Fitting an antibody to a glyoxalase-family protein

A glutamate sits on a strand of this target, between an acidic helix and a short loop, with the antibody's binding loops gathered around it. The target is a glyoxalase/bleomycin resistance protein/dioxygenase from Limnobacter, and the binder is an antibody Fv. All structures here are computed, and each change is judged by how a model rates the predicted interface, with nothing measured.

Target sequence: MTEPIMKRPEIMCSYLNFDGNCEEAMAAYADALDGELECCMYFEGSDAENHVPDHWHGKVLHAQLKIGPWTLMACDAPPGMYTKPQGMHVQITVDNAADAEKIYAALSKGGTVTMKLERTFWAERFGMWVDRFGIPWMINFQGDVQ

Starting antibody: VH: QVQLKQSDAELVKPGASVKISCKASGYLFPNSSAHWVKQKPEQGLDWIGYIYSSGVLVKYNEKFKDKVTLTADKSSSTASMHLNSLTSEDSAVYFCKRTFFYLEYWGQGTTLTVSS VL: DILMTQSHKFMSTSVGDRVSITCKASQDIRKELAWYQQKPGRSPKVLIYSASKRATGVPDRFTGSGSGTDFTLTISNVQSEDLTDYFCQQSFSMSLTFGVGTKLELK

A model of the two together, with the target as the first chain:
């Protein structure tokens, strides 16, 4: 008999923090990426209710987005705990230019483009942006580059 | 504990419109997507679309987008499907389904009969 | 749309037997497949999600396997209440699609 193999995590994904607009952001991501909101739970009525001010009770304690086999999770950080995400990107790889262009257009709208979607030495399409909710993204379509 | 109750069977004339409702009950019913599915005998299941219980997100199967309008009322925990311009091809059993993580709940189905 | 094909519309078996129902996707759907049971006049009931995970309350005799394009629902020690309809559903695309079903009948 072989040695037992360490069991891998069932899920590994990013957990995104927002400053009060989590539900709007996650709905926009679901629309742009052909996904589904699996849940959106609020601070109101949860065990965490008493740890946030009254005006935060309608904010998102936890939301979960499913995009095919992939998952993104998020919440509205309690007041005073939000930090704008830096030094990271949510990475998207697609297998065609049309999808790269469509996703880039949808998710960069109202945000800040940090690298315009175009050909690079490693990809037929590569782009980077910070979206209107503060999340940094990158998208890659490698294609047939040499 | 958690139950999805759909509105009663409908017998309607061609050209009419109908609303099929699906009400969730139970203490811990979460906000989630409500899916709608059409079942005709011998033809299997067709996914119609979904609506998130807050109404913030709606998606339709392309072949139903001109037939169906989905709405949701969070305060009453009710999702509704409106079918317009009914024909005999719309005669079917219609189901609502909701999921919360690994939990899945189905309504009992609503039979729609469109007869001339 | 992703086409889900169940090659056998009917399968005959006996109580106590082992039977396997197959489902094929027209493209790679990873493990984004569910199996449903539906009894006459009833709503569908999920048996398996994520290709191989049993839903709560589903007996151990139901097992799911496969990934990519080829999937199998296996029923060991078939019971009389298992003689009904089974179909698969993909959720890789939010344009959800279903197999037409396989009816399990008494031999």
């Amino acid at each position: 008999m072989t040695e037992p193999i360490m069991k891998r995590p069932e899920i590994m994904c990013s957990y995104l923090n927002f400053d009060g607009n989590c539900e709007e952001a996650m709905a926009a991501y679901a629309d742009a990426l052909d996904g589904e909101l699996e849940c959106c739970m609020y601070f109101e009525g949860s065990d965490a209710e008493n740890h946030v001010p009254d005006h935060w009770h309608g904010k998102v304690l936890h939301a979960q987005l499913k995009i095919g086999p992939w998952t993104l999770m998020a919440c509205d950080a309690p007041p005073g705990m939000y930090t704008k995400p830096q030094g990271m990107h949510v990475q998207i790889t697609v297998d065609n230019a049309a999808d790269a262009e469509k996703i880039y257009a949808a998710l960069s709208k109202g945000g800040t483009v940090t690298m315009k979607l175009e050909r690079t030495f490693w990809a037929e399409r590569f782009g980077m942006w910070v979206d209107r909710f503060g999340i940094p993204w990158m998208i890659n379509f490698q294609g047939d580059v040499q | 504990q958690v139950q999805l109750k759909q509105s009663d069977a409908e017998l309607v004339k061609p050209g009419a419109s109908v609303k099929i409702s699906c009400k969730a009950s139970g203490y811990l019913f979460p906000n989630s997507s409500a899916h709608w599915v059409k079942q005709k005998p011998e033809q299997g299941l067709d996914w119609i679309g979904y609506i998130y219980s807050s109404g913030v997100l709606v998606k339709y199967n392309e072949k139903f987008k001109d037939k169906v309008t989905l709405t949701a009322d969070k305060s009453s925990s009710t999702a509704s499907m409106h079918l317009n311009s009914l024909t005999s091809e719309d005669s079917a059993v219609y189901f609502c389904k909701r999921t919360f993580f690994y939990l899945e709940y189905w309504g009992q189905g609503t039979t729609l009969t469109v007869s001339s | 749309d992703i086409l889900m094909t169940q090659s056998h519309k009917f399968m005959s078996t006996s109580v106590g037997d082992r039977v396997s129902i197959t489902c094929k996707a027209s493209q790679d759907i990873r493990k984004e497949l569910a199996w449903y049971q539906q009894k006459p006049g009833r709503s569908p009931k999920v048996l398996i999600y994520s290709a191989s995970k049993r839903a709560t309350g589903v007996p151990d005799r139901f097992t799911g396997s496969g990934s990519g394009t080829d999937f199998t629902l296996t029923i060991s020690n078939v019971q009389s209440e298992d003689l009904t309809d089974y179909f698969c559903q993909q959720s890789f695309s939010m344009s959800l699609t279903f197999g037409v079903g396989t009816k399990l009948e008494l031999k």

HC and LC mark the antibody's heavy and light chains, each numbered sequentially. That glutamate is target Glu36, initially hydrogen-bonded to HC Ser33 and His35. Each variant is compared with the template, the best design so far.

1. Tyrosine in place of both HC Asn31 and Ser33, with tryptophan in place of LC Arg30, is predicted to diminish binding sharply. The original residues hydrogen-bond to target Tyr42, hydrogen-bond to target Glu36 and the Leu37 backbone, and touch target Pro69, respectively. The variant cannot be placed reliably. Crowding is plausible, but no single swap can be blamed.

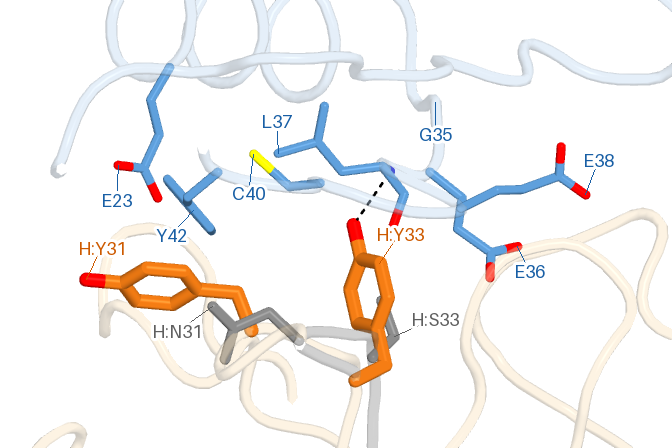
Tyrosines in place of HC Asn31 and Ser33 near target Glu36, Leu37 and Tyr42, with old side chains gray, new ones orange and the target's blue. Each close-up shows one of several predicted models, with close polar atoms joined by dashes; the text counts only contacts that most of the models share.

2. Isoleucine in place of HC Val56, in CDR-H2, is predicted to boost binding. Valine rests against Ala27 on the target helix, while isoleucine also reaches target Glu24. The extra carbon probably covers the helix more fully. This becomes the template.

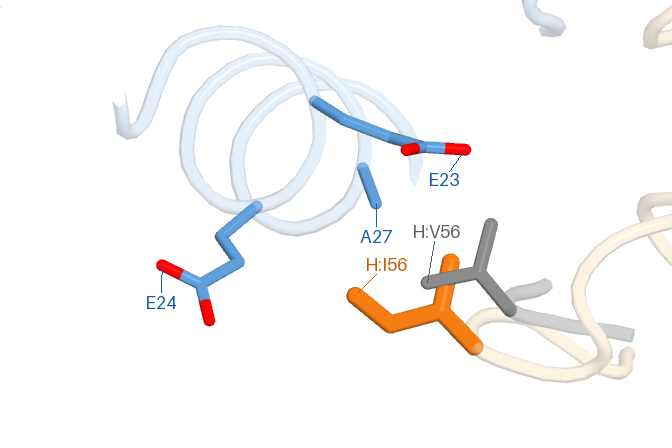
Isoleucine in place of HC Val56, beside target Glu23, Glu24 and Ala27.

3. With glutamate in place of HC Tyr50, the predicted effect is strongly negative. This CDR-H2 tyrosine hydrogen-bonds to the backbone of target Gly35, and without it the model finds no convincing arrangement. Glutamate cannot ordinarily donate that bond, and its charge may repel target Glu36.

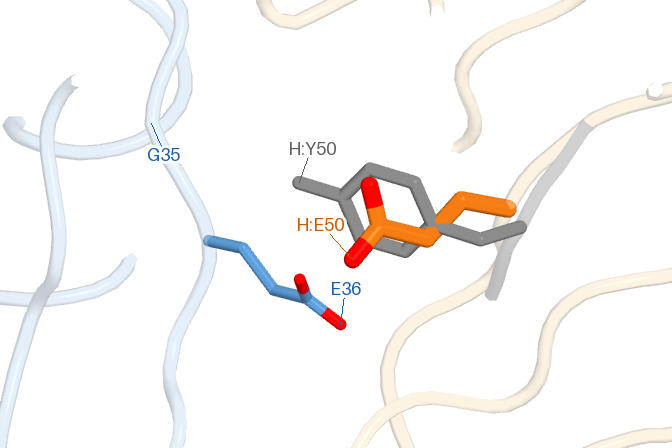
Glutamate in place of HC Tyr50, overlaid on the template's pose by target Gly35 and Glu36.

4. Arginine in place of LC Met94, in CDR-L3, makes a poorer predicted binder. Methionine lies across target Asp34, Gly35 and Glu36, and its backbone hydrogen-bonds to Asp34. Arginine might seem suited to those acids, yet its placement is uncertain. Perhaps this spot favors nonpolar cover over charge.

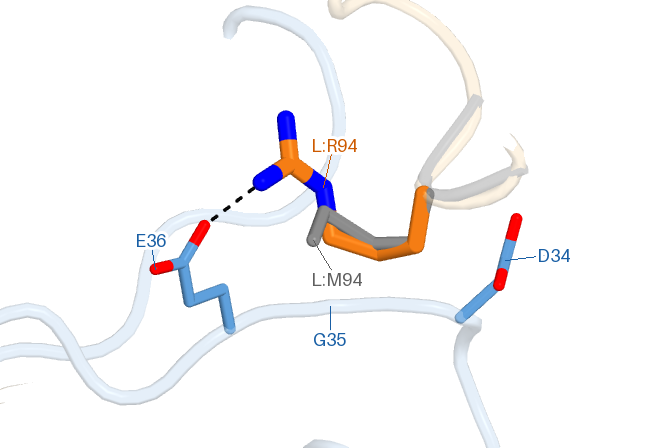
Arginine in place of LC Met94, near target Asp34, Gly35 and Glu36.

5. Tryptophan in place of LC Met94 is predicted to diminish binding greatly. No dependable pose replaces methionine's fit over the same target loop. The rigid double ring may be too large for the space.

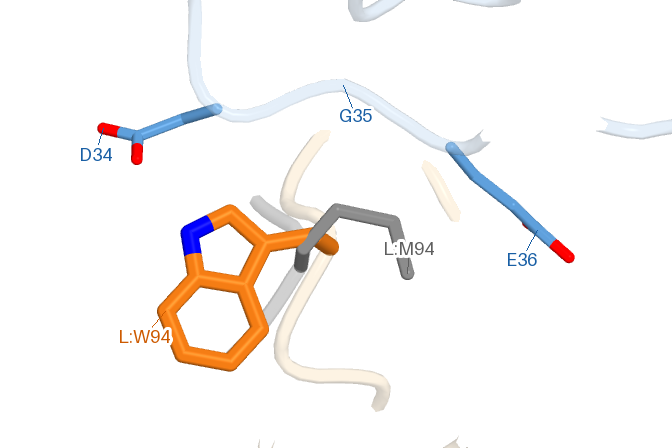
Tryptophan in place of LC Met94, near target Asp34, Gly35 and Glu36.

6. Methionine in place of HC Asn31, in CDR-H1, leaves predicted binding about level. Asparagine's hydrogen bonds to target Glu23 and Tyr42 disappear, but methionine still lies against target Cys40 and Tyr42 and adds a main-chain bond to Cys40. The trade seems even, and the template keeps asparagine.

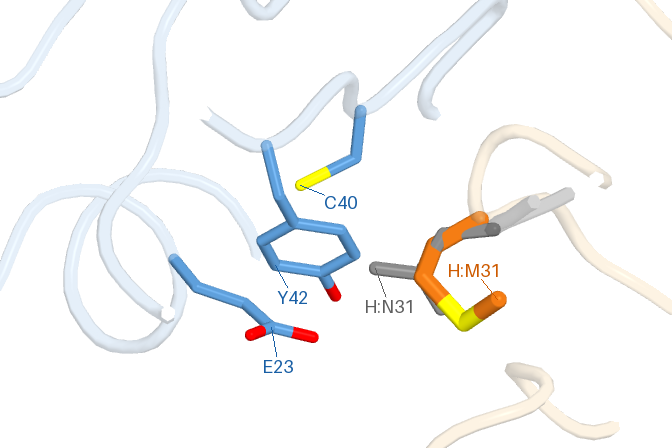
Methionine in place of HC Asn31, with target Glu23, Cys40 and Tyr42.

7. For tyrosine in place of HC His35, the predicted effect is negative. Both residues touch and hydrogen-bond to target Glu36. However, HC Tyr50 shifts its backbone bond from target Gly35 to Leu37, and HC Tyr52 loses touch with target Glu23. The longer side chain may keep its own bond by displacing its neighbors.

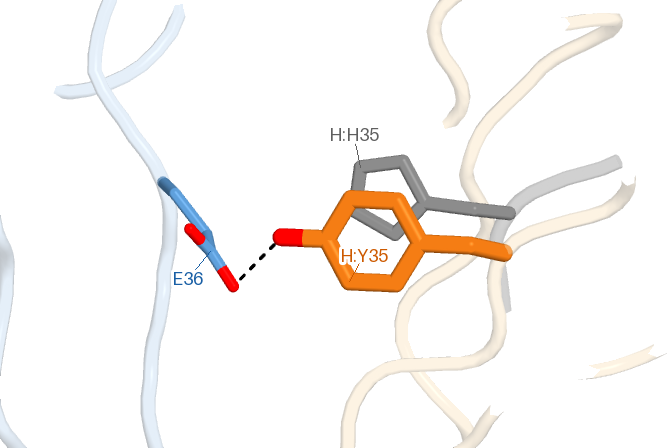
Tyrosine in place of HC His35, next to target Glu36.

8. Tyrosine in place of LC Leu96, in CDR-L3, gives a better predicted binder. Leucine has no lasting target contact, whereas tyrosine's hydroxyl reaches target Glu36, a likely source of the gain. HC Lys59 also picks up a salt bridge to target Asp31, though LC Met94 and HC Ile56 lose some contact. The swap joins the template.

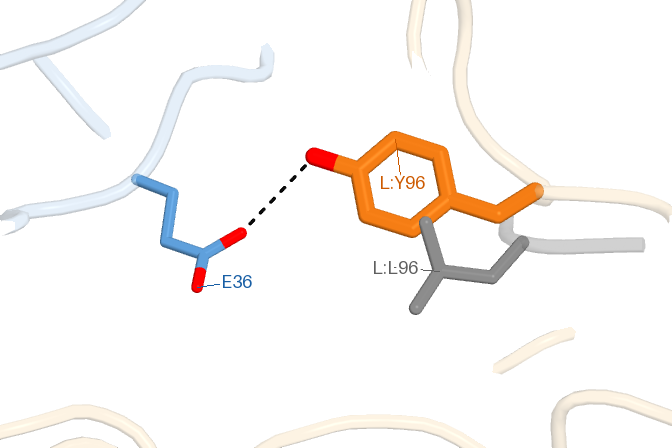
Tyrosine in place of LC Leu96, next to target Glu36.

9. Glutamine in place of HC Ser33, with lysine in place of both HC Tyr50 and LC Met94, has a strongly negative predicted effect. The original residues line the target's Asp34 to Glu36 stretch, and the variant has no trustworthy pose. Positive charge apparently cannot make up for their fit, though the swaps cannot be judged separately.

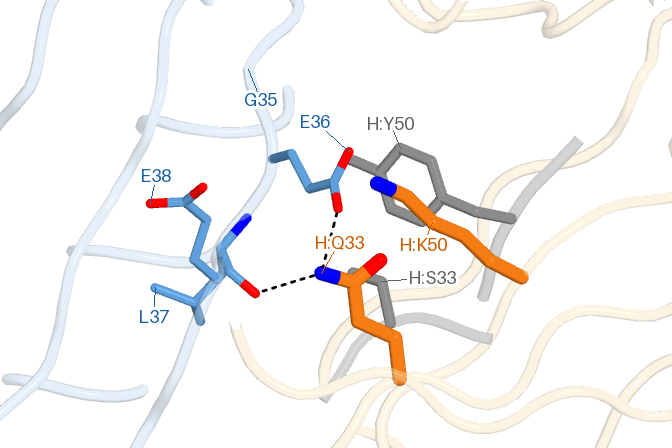
Glutamine in place of HC Ser33 and lysine in place of HC Tyr50, along target Gly35 to Glu38.

10. Proline in place of HC Asn31, glycine in place of HC Phe100 and alanine in place of LC Glu32 together diminish predicted binding. Proline meets target Cys40 but loses the bond to Tyr42. Glycine only grazes target Glu38, where phenylalanine covers Cys39 and Met41. Alanine stays against target Gly68 and Pro69 but cannot form the salt bridge to Lys66. Any of these losses could matter.

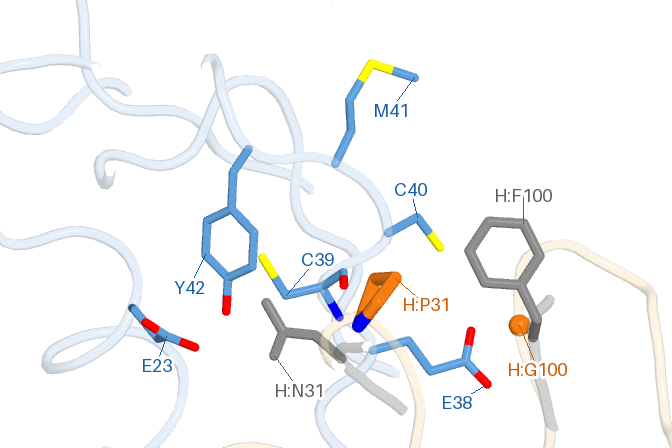
Proline in place of HC Asn31 and glycine in place of HC Phe100, along target Glu38 to Tyr42.

11. Valine in place of HC Ala34, leucine in place of HC Tyr52 and asparagine in place of HC Tyr102 are together predicted to boost binding. Leucine keeps tyrosine's contact with target Leu37, and the other positions make no persistent contact before or after. Elsewhere, HC Ser54 gains a hydrogen bond to target Glu23, and HC Thr99 to target Glu36. The loops may settle better, although no swap earns individual credit. All three enter the template.

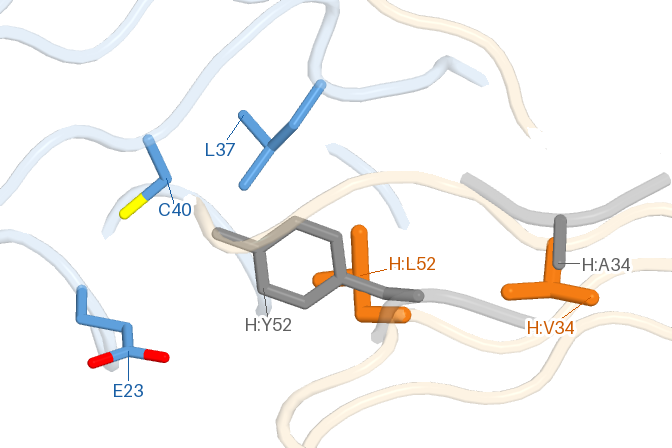
Leucine in place of HC Tyr52 and valine in place of HC Ala34, with target Glu23, Leu37 and Cys40.

12. With histidine in place of HC Leu52 and phenylalanine in place of both LC Arg30 and Met94, the predicted effect is roughly neutral. Histidine adds contact with target Cys40, and LC Phe94 with target Glu36. Meanwhile, LC Phe30 keeps target Pro69 but loses Trp70, and HC Ser33 loses its bond to target Glu36. Gains and losses may cancel, and the template stays.

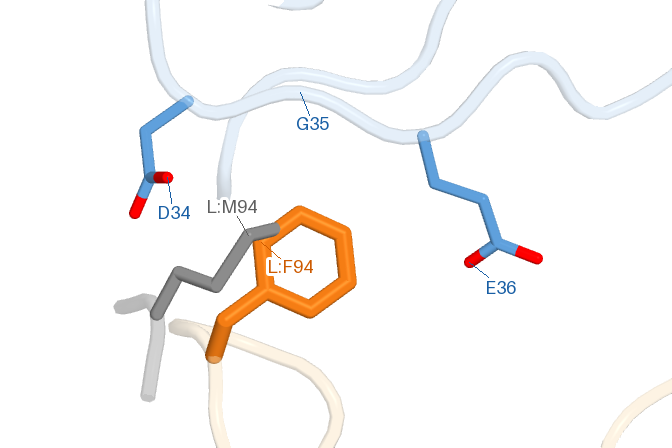
Phenylalanine in place of LC Met94, near target Asp34, Gly35 and Glu36.

13. Leucine in place of HC Ser33, tyrosine in place of HC Ser54 and isoleucine in place of HC Leu57 yield a far poorer predicted binder. The serines hydrogen-bond to target Glu36 and Glu23, while Leu57 rests on target Ala27 and Asp31. The variant's position is unresolved, so lost bonds and altered shape are both possible causes.

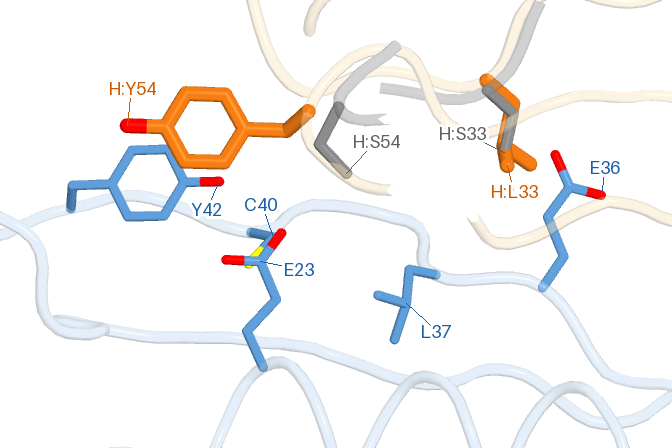
Leucine in place of HC Ser33 and tyrosine in place of HC Ser54, overlaid on the template's pose near target Glu23 and Glu36.

14. Methionine in place of HC Pro30, histidine in place of HC Leu52 and tyrosine in place of LC Ala55 have a negative predicted effect. Methionine settles against target Met41, which proline only brushes, and histidine again reaches target Cys40. LC position 55 stays out of contact. HC Asn31 loses its bond to target Glu23, but that also happens in variant 12, so the contacts do not clearly explain the decline.

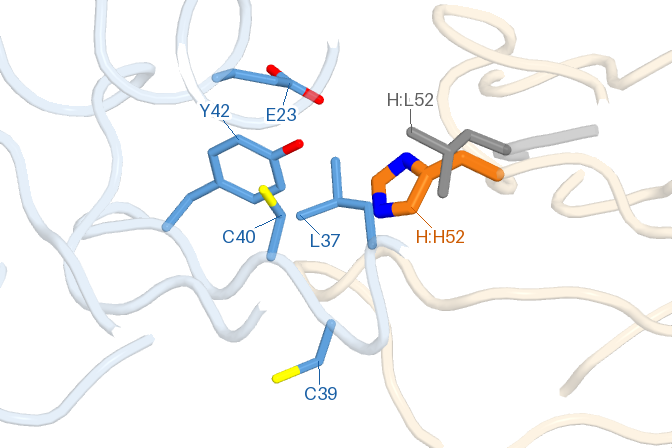
Histidine in place of HC Leu52, near target Leu37 and Cys40.

15. Isoleucine in place of HC Leu57, this time alone, is predicted to diminish binding sharply. It keeps target Ala27 but trades Asp31 for Leu37. HC Ile56 leaves target Ala27, and the bonds from HC Ser54 to target Glu23 and HC Thr99 to target Glu36 vanish. Branching closer to the backbone may unseat CDR-H2 from the helix. This swap could be enough to account for variant 13.

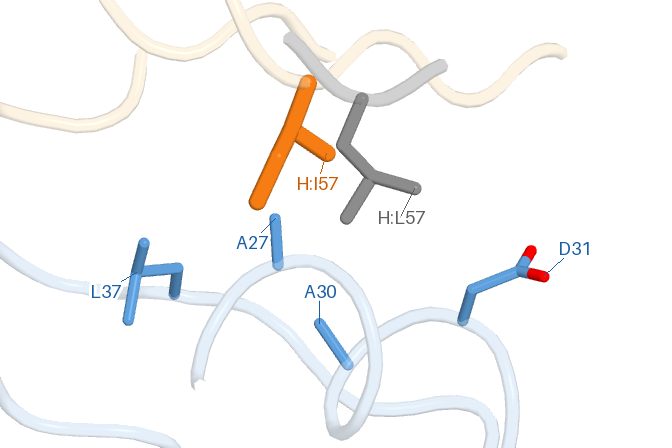
Isoleucine in place of HC Leu57, with target Ala27, Ala30, Asp31 and Leu37.

16. Serine in place of HC Lys59 makes a poorer predicted binder. Lysine forms salt bridges with target Asp31 and Asp34 and hydrogen-bonds to the Asp31 backbone. Serine, short and uncharged, holds neither residue, and new contacts elsewhere apparently do not compensate.

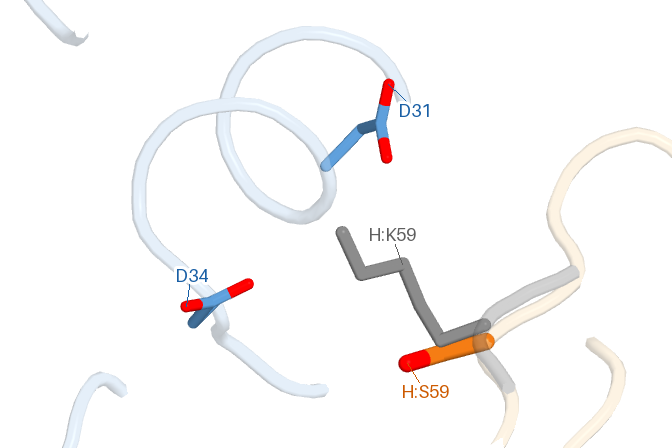
Serine in place of HC Lys59, near target Asp31 and Asp34.

The best design is variant 11, carrying HC Val34, Leu52, Ile56 and Asn102 with LC Tyr96. It is a far better predicted binder than the start, although confidence in its interface is only moderate.

Final antibody: VH: QVQLKQSDAELVKPGASVKISCKASGYLFPNSSVHWVKQKPEQGLDWIGYILSSGILVKYNEKFKDKVTLTADKSSSTASMHLNSLTSEDSAVYFCKRTFFNLEYWGQGTTLTVSS VL: DILMTQSHKFMSTSVGDRVSITCKASQDIRKELAWYQQKPGRSPKVLIYSASKRATGVPDRFTGSGSGTDFTLTISNVQSEDLTDYFCQQSFSMSYTFGVGTKLELK

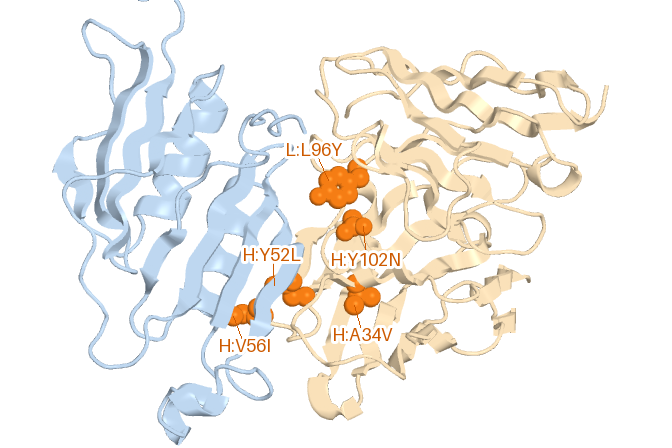
The final complex, with the target pale blue, the antibody pale orange and side chains that differ from the start as orange spheres.

The predictions favor surrounding target Glu36 with neutral hydrogen-bond donors: HC Ser33, His35 and Thr99, plus LC Tyr96, with HC Tyr50 bonding to the adjacent backbone. On the target helix they favor precisely shaped aliphatic side chains, HC Ile56 and Leu57, and a long positive one, HC Lys59, reaching target Asp31 and Asp34.

With less direct support, they also favor keeping HC Phe100 and Phe101 over target Cys39, HC Leu52 against target Leu37, HC Ser54 by target Glu23 and LC Glu32 paired with target Lys66. HC position 31 accepts asparagine or methionine, and LC position 94 appears to suit a moderately sized nonpolar residue.

The swaps to avoid, by these predictions, are glutamate at HC 50, tyrosine at HC 35, isoleucine at HC 57, serine at HC 59, and arginine or tryptophan at LC 94. Enlarging HC Ser33 is also suspect, though it is only tried alongside other swaps.